# Minibinder designs against human Contactin-1

Target, an Ig-like C2-type domain of Contactin-1: PTRIILAPINADITVGENATMQCAASFDPALDLTFVWSFNGYVIDFNKENIHYQRNFMLDSNGELLIRNAQLKHAGRYTCTAQTIVDNSSASADLVVR

Starting binder: SNYEKAIKQAVKIIDQLMDALREAMEEGELTAEILSVFTKLYGWLLARYEGIADDEEYKRKAKEFGDLIEEYAKLVAEKEAAEN

Here is the predicted structure of the unmutated complex.
């Protein structure tokens, strides 16, 4: 079963700084794993929202969300969902921008 | 500083990974698949945080994580031997 083994960590940054959120999971190696990132309950579309959001894919088992040049509007709850065709698992962290 | 923030981030990541690996050990989830995931994550960690490789707190935590992975590997090997 899919299980989060590295949850994103709360961050507190100054306006204009970058923040990164890490997420990793264990999963059935016969399946494809994907990571979905959400902001305040809304899935981030990296094809459309690429001025501030970037997804770095480092390994099959982990994902990274980069929040570049963060503004006050980017403060909120970021959720990582690791999913396969059969199951998923999620974890969240808060970004504070000051 | 960005250097100090990176150290804090890396230590928290290591602590989470070690906790997850310890949980697998406590539950008896001893598989080559889990060992592979953590070994790859260890390699990723070292590469990702190479800029702070000389920091003493980071080095200590990274060594602890590596040692825990070695312990896990021995348990996997012992389980496989016992199943013969």

All structures and binding changes described here were predicted by a computer model, and none was observed in an experiment.

## The two helices across the target's strands

I13F gave a predicted loss in binding against the starting binder, which served as the initial baseline. Ile13, on binder helix 1, had rested against Leu6 on a target strand. The mutant could not be positioned reliably, so it is only an inference that the rigid phenylalanine ring was too bulky for this spot.

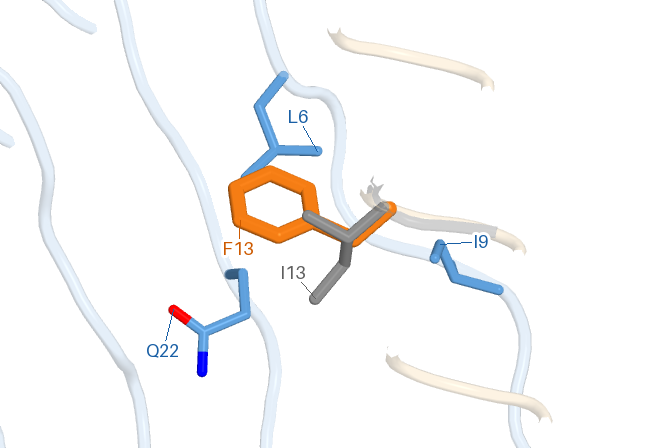
I13F overlaid on the baseline pose, with the old side chain in gray, the new one in orange, and target Leu6, Ile9 and Gln22 in blue. The close-ups each come from a single predicted structure, whose polar contacts are dashed; only those that persist from model to model count as bonds in the text.

On helix 2, V37W also produced a predicted loss. Binder Val37 had only grazed target Ile5, Ala25 and Ser61. With tryptophan the model found no dependable arrangement, perhaps because the indole needed more room than valine had left free.

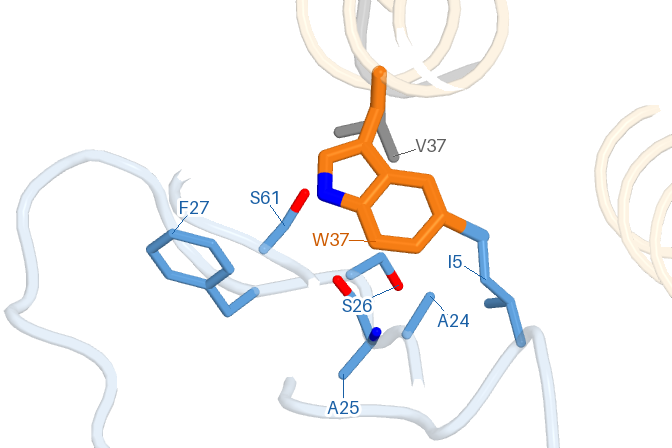
V37W with target Ile5, Ala24, Ala25, Ser26, Phe27 and Ser61.

A24F brought a large predicted gain and became the baseline. Binder Ala24, on helix 1, had made no lasting contact, whereas phenylalanine reached target Arg3 and Ile5. Binder Glu23 also formed a salt bridge with that arginine. The ring probably covered nonpolar surface on the isoleucine and the arginine's stalk that a methyl group could not reach.

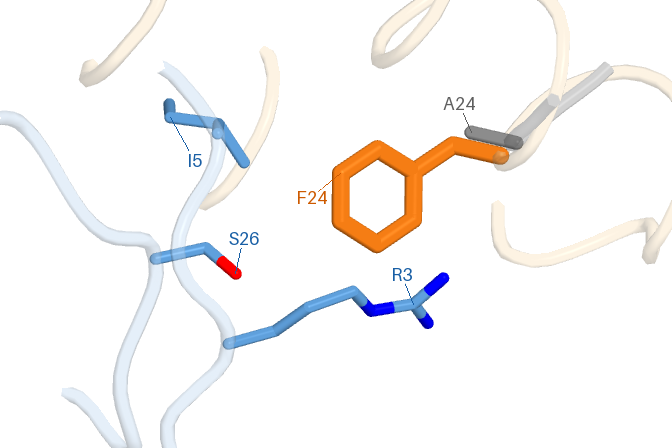
A24F with target Arg3, Ile5 and Ser26.

Adding V37I gave a predicted gain, and the mutation was carried forward. In the baseline, binder Val37 lay against target Ser61; isoleucine kept that contact and extended to target Ser26. One extra carbon seemed to fill a gap too small for tryptophan.

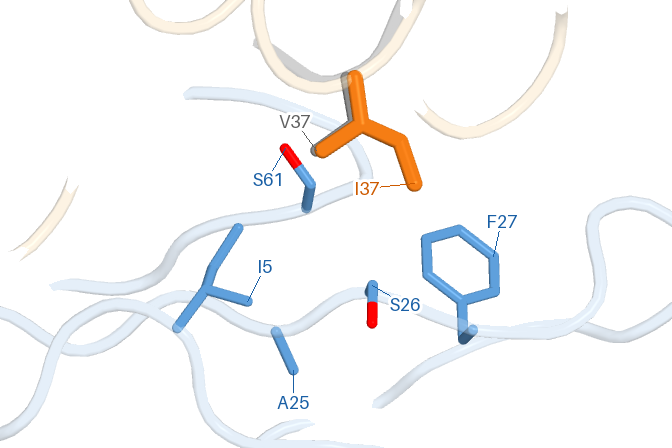
V37I with target Ile5, Ala25, Ser26, Phe27 and Ser61.

## Helix 2 and the target's loops

E33Y left predicted binding essentially unchanged and was not kept. Binder Glu33 had touched Pro29 in a target loop. Tyrosine retained this contact, leaned on target Phe27 and hydrogen-bonded to its backbone. The contacts did not explain why these additions brought no benefit.

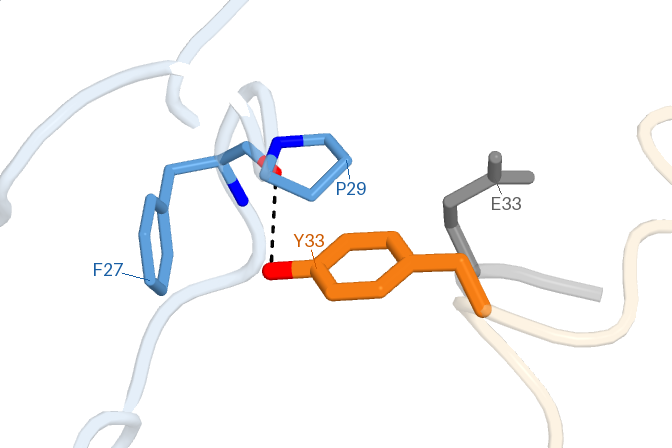
E33Y with target Phe27 and Pro29.

A large predicted loss followed W44D. Binder Trp44 had spread across target Gln22 and the loop residues Met58 and Leu59, and the aspartate design had no reliable bound structure. A short, charged side chain was presumably a poor substitute for a broad ring over this mostly nonpolar patch.

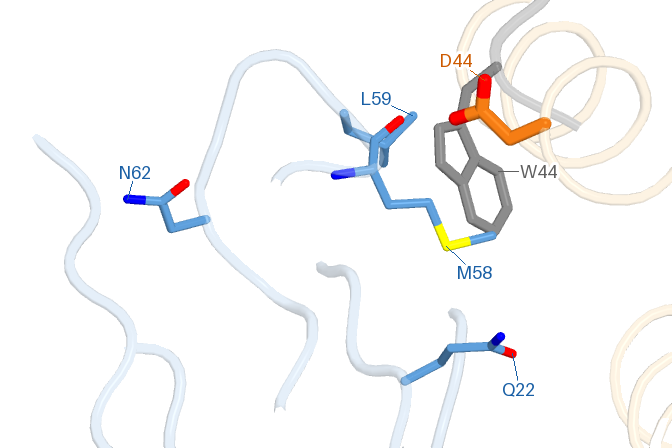
W44D with target Gln22, Met58, Leu59 and Asn62.

## Around target Arg3 and Ile5

The combination A20I+E23Y+I37L led to a large predicted loss. In the baseline, binder Ala20 sat against target Ile5, binder Glu23 paired with target Arg3, and binder Ile37 met target Ser26 and Ser61. The new design's placement was uncertain. Crowding at position 20 and removal of the salt bridge were both plausible causes, but no single mutation could be blamed.

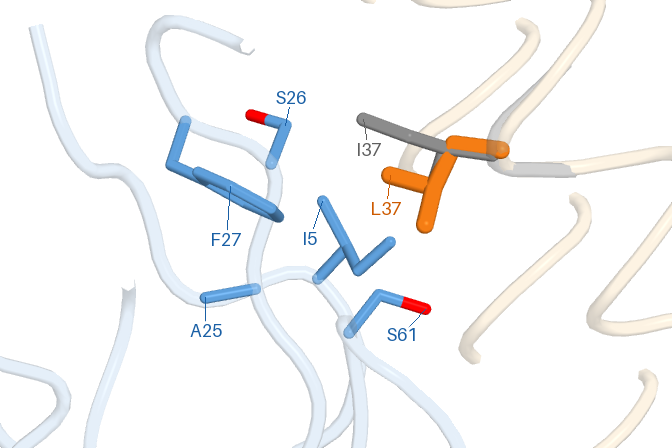
I37L from A20I+E23Y+I37L, overlaid on the baseline pose, with target Ile5, Ala25, Ser26, Phe27 and Ser61.

For A20R, the model predicted a large loss. Arginine still touched target Ile5, as alanine had, but binder Leu17 lost its contact with that residue. Binder Glu23 and Glu27 also gave up their salt bridges to target Arg3, while binder Glu29 gained one. The long, positive side chain appeared to disturb the seating of helix 1.

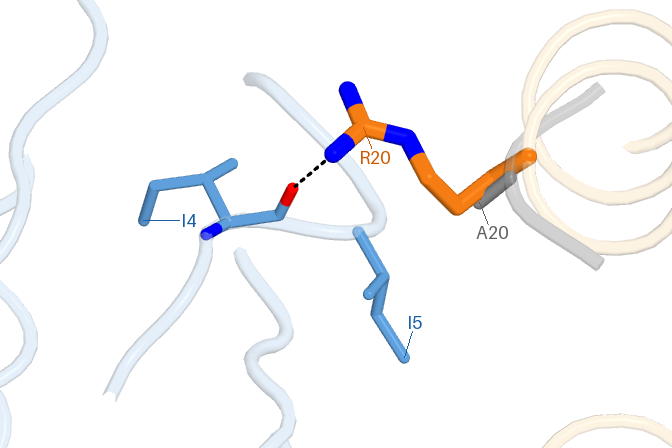
A20R with target Ile4 and Ile5.

L41Y came out as a predicted loss. Binder Leu41, on helix 2, had nestled among target Ile5, Ala24 and Asn62. Tyrosine kept the first two and exchanged Asn62 for target Met58, while binder Arg48 gained a hydrogen bond to target Thr20. The flat, longer side chain may have fitted this site less well than leucine.

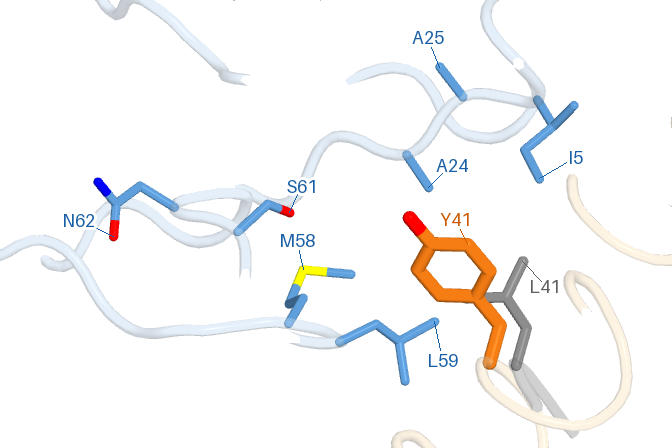
L41Y with target Ile5, Ala24, Met58, Asn62 and their neighbors.

## The target's Phe27 loop and the binder's periphery

Together, A6E+E33H+L46V yielded a predicted gain, and all three entered the baseline. Binder His33 kept glutamate's contact with target Pro29 and added both packing against target Phe27 and a hydrogen bond to its backbone. Binder positions 6 and 46 had no persistent target contact before or after. Tyrosine at position 33 had made the same contacts without a gain, so the result could not be assigned to histidine alone.

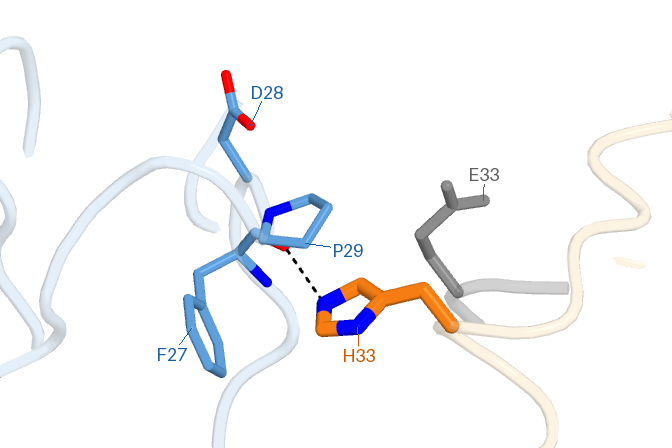
E33H from A6E+E33H+L46V, with target Phe27, Asp28 and Pro29.

## The middle of the interface

Against this baseline, Q16I caused a large predicted loss. Binder Gln16, on helix 1, had lain along target Leu6 and Ala7 and hydrogen-bonded to the Ala7 backbone. No trustworthy complex emerged for the mutant. An isoleucine side chain cannot form that bond, which probably contributed to the loss.

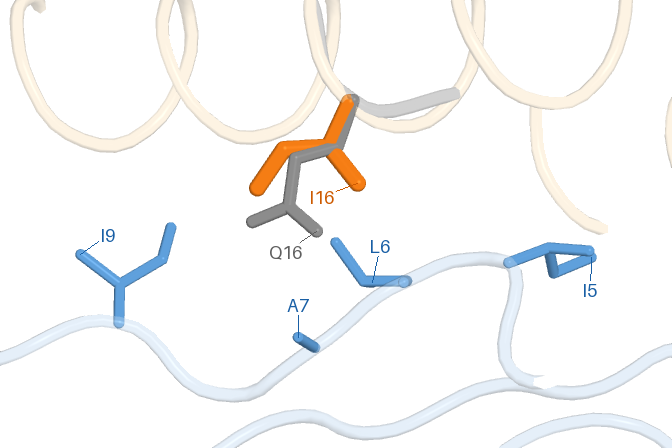
Q16I overlaid on the baseline pose, with target Ile5, Leu6, Ala7 and Ile9.

L41F resulted in a large predicted loss. Phenylalanine preserved leucine's contacts with target Ala24 and Asn62 and added target Leu59, but binder Ile37 came away from target Phe27. Taken with L41Y, this suggested that an aromatic ring here upset the fit of helix 2 even while reaching new partners.

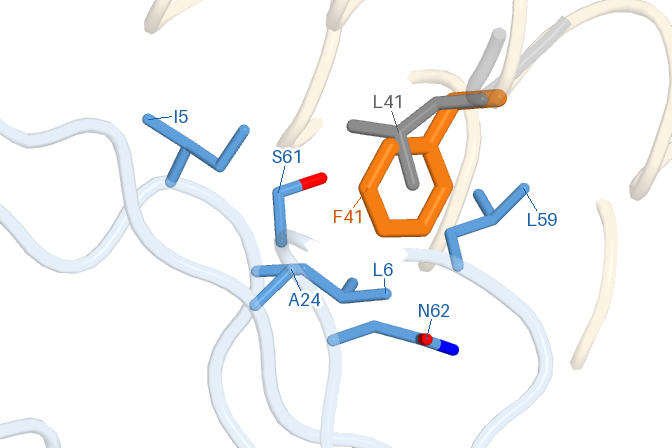
L41F with target Ala24, Leu59, Asn62 and their neighbors.

## Along both helices

With K5E+F24Y+I37L, the outcome was a predicted loss. Binder Lys5 had brushed target Asp12, and glutamate there made no consistent contact. Binder Tyr24 stayed on target Arg3 and hydrogen-bonded to target Ser26, but lacked phenylalanine's contact with target Ile5. Binder Leu37 touched target Ile5 and Ser26, where isoleucine had touched Ser26, Phe27 and Ser61.

Elsewhere, binder His33 no longer rested on target Phe27, binder Trp44 reached target Leu59, and binder Arg48 formed a salt bridge with target Glu64. The effects of the three mutations could not be separated.

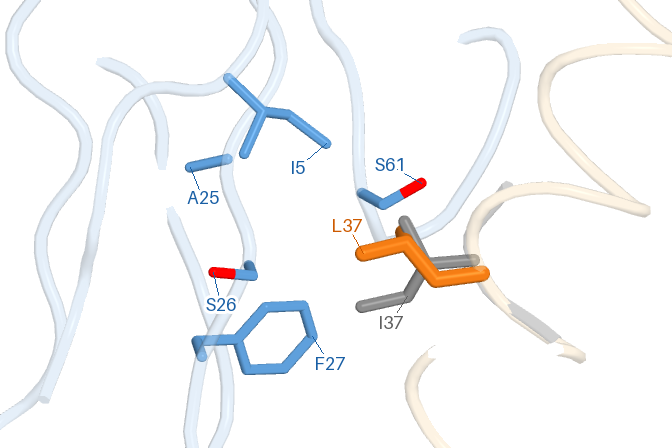
I37L from K5E+F24Y+I37L, with target Ile5, Ala25, Ser26, Phe27 and Ser61.

H33N made no appreciable difference to predicted binding, so histidine stayed. Asparagine kept the hydrogen bond to the target Phe27 backbone and the contact with target Pro29. Binder positions 33 and 37 both lost their packing against Phe27, while binder Leu41 and Trp44 picked up target Ile5 and Leu59, respectively. A ring at position 33 therefore seemed dispensable.

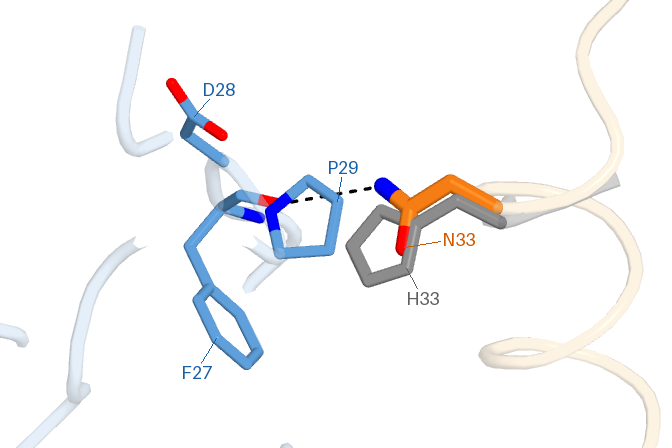
H33N with target Phe27, Asp28 and Pro29.

F38M was predicted to be about neutral and was not adopted. Binder Phe38, on helix 2, had pressed against target Ile5, which methionine only skimmed. The lighter contact may have been tolerated because binder Leu17, Ala20 and Phe24 also covered that residue.

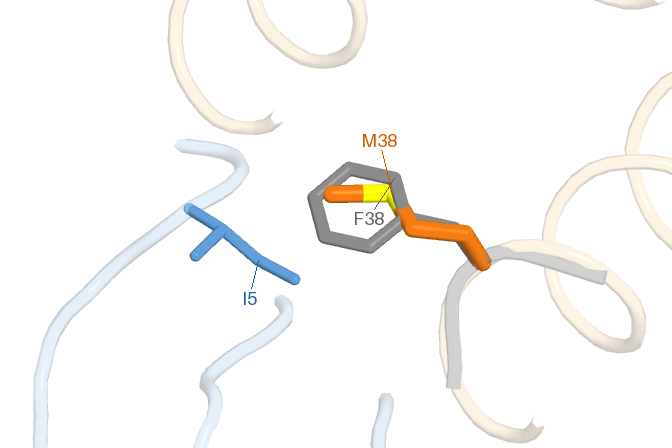
F38M with target Ile5.

K12F registered a predicted loss, leaving the baseline in place. On helix 1, both lysine and phenylalanine lay against target Ile9, and binder Trp44 gained a contact with target Leu59 in the mutant. These contacts did not account for the loss. Lysine may have suited the site by offering a nonpolar stalk with a charged tip that could remain in water.

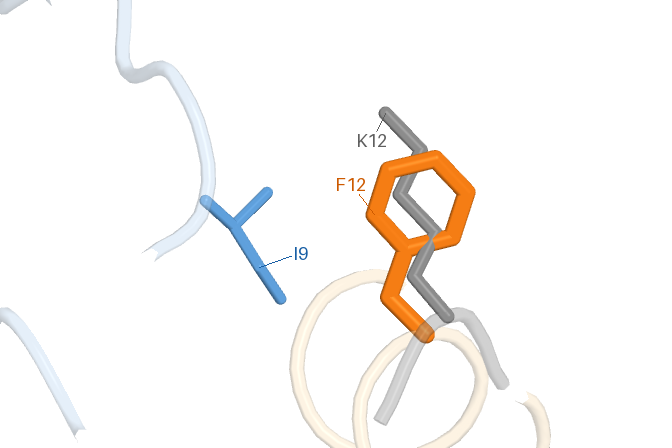
K12F with target Ile9.

## The whole interface

The best design in the series carried A6E+A24F+E33H+V37I+L46V. It showed a large predicted gain over the starting binder, and its interface was modelled with confidence.

Final binder: SNYEKEIKQAVKIIDQLMDALREFMEEGELTAHILSIFTKLYGWLVARYEGIADDEEYKRKAKEFGDLIEEYAKLVAEKEAAEN

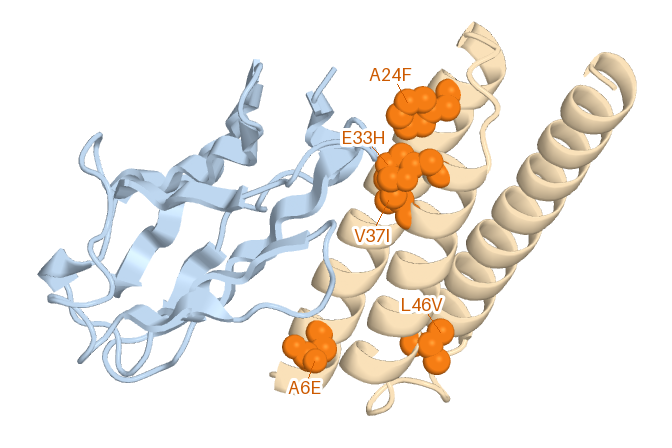
The final complex, with the target in pale blue, the binder in pale orange and the side chains that differ from the start as orange spheres.

The predictions favored a nonpolar cluster over target Ile5, built from binder Leu17, Ala20, Phe24 and Phe38, with binder Glu23 and Glu27 pairing with target Arg3 beside it. Helix 1 did best with phenylalanine at 24, a small residue at 20, isoleucine at 13, lysine at 12 and a glutamine at 16 able to bond to the target backbone. Helix 2 did best with medium aliphatic side chains, Ile37 and Leu41, and the broad ring of Trp44. Position 33 accepted several side chains capable of hydrogen bonding, and position 38 tolerated methionine.

The predictions argued against aromatic rings at binder positions 12, 13, 37 and 41, and strongly against isoleucine at 16, arginine at 20 and aspartate at 44. Added bulk helped most clearly at positions 24 and 37, where a small side chain had fallen short of the target and its replacement appeared to fit the space available.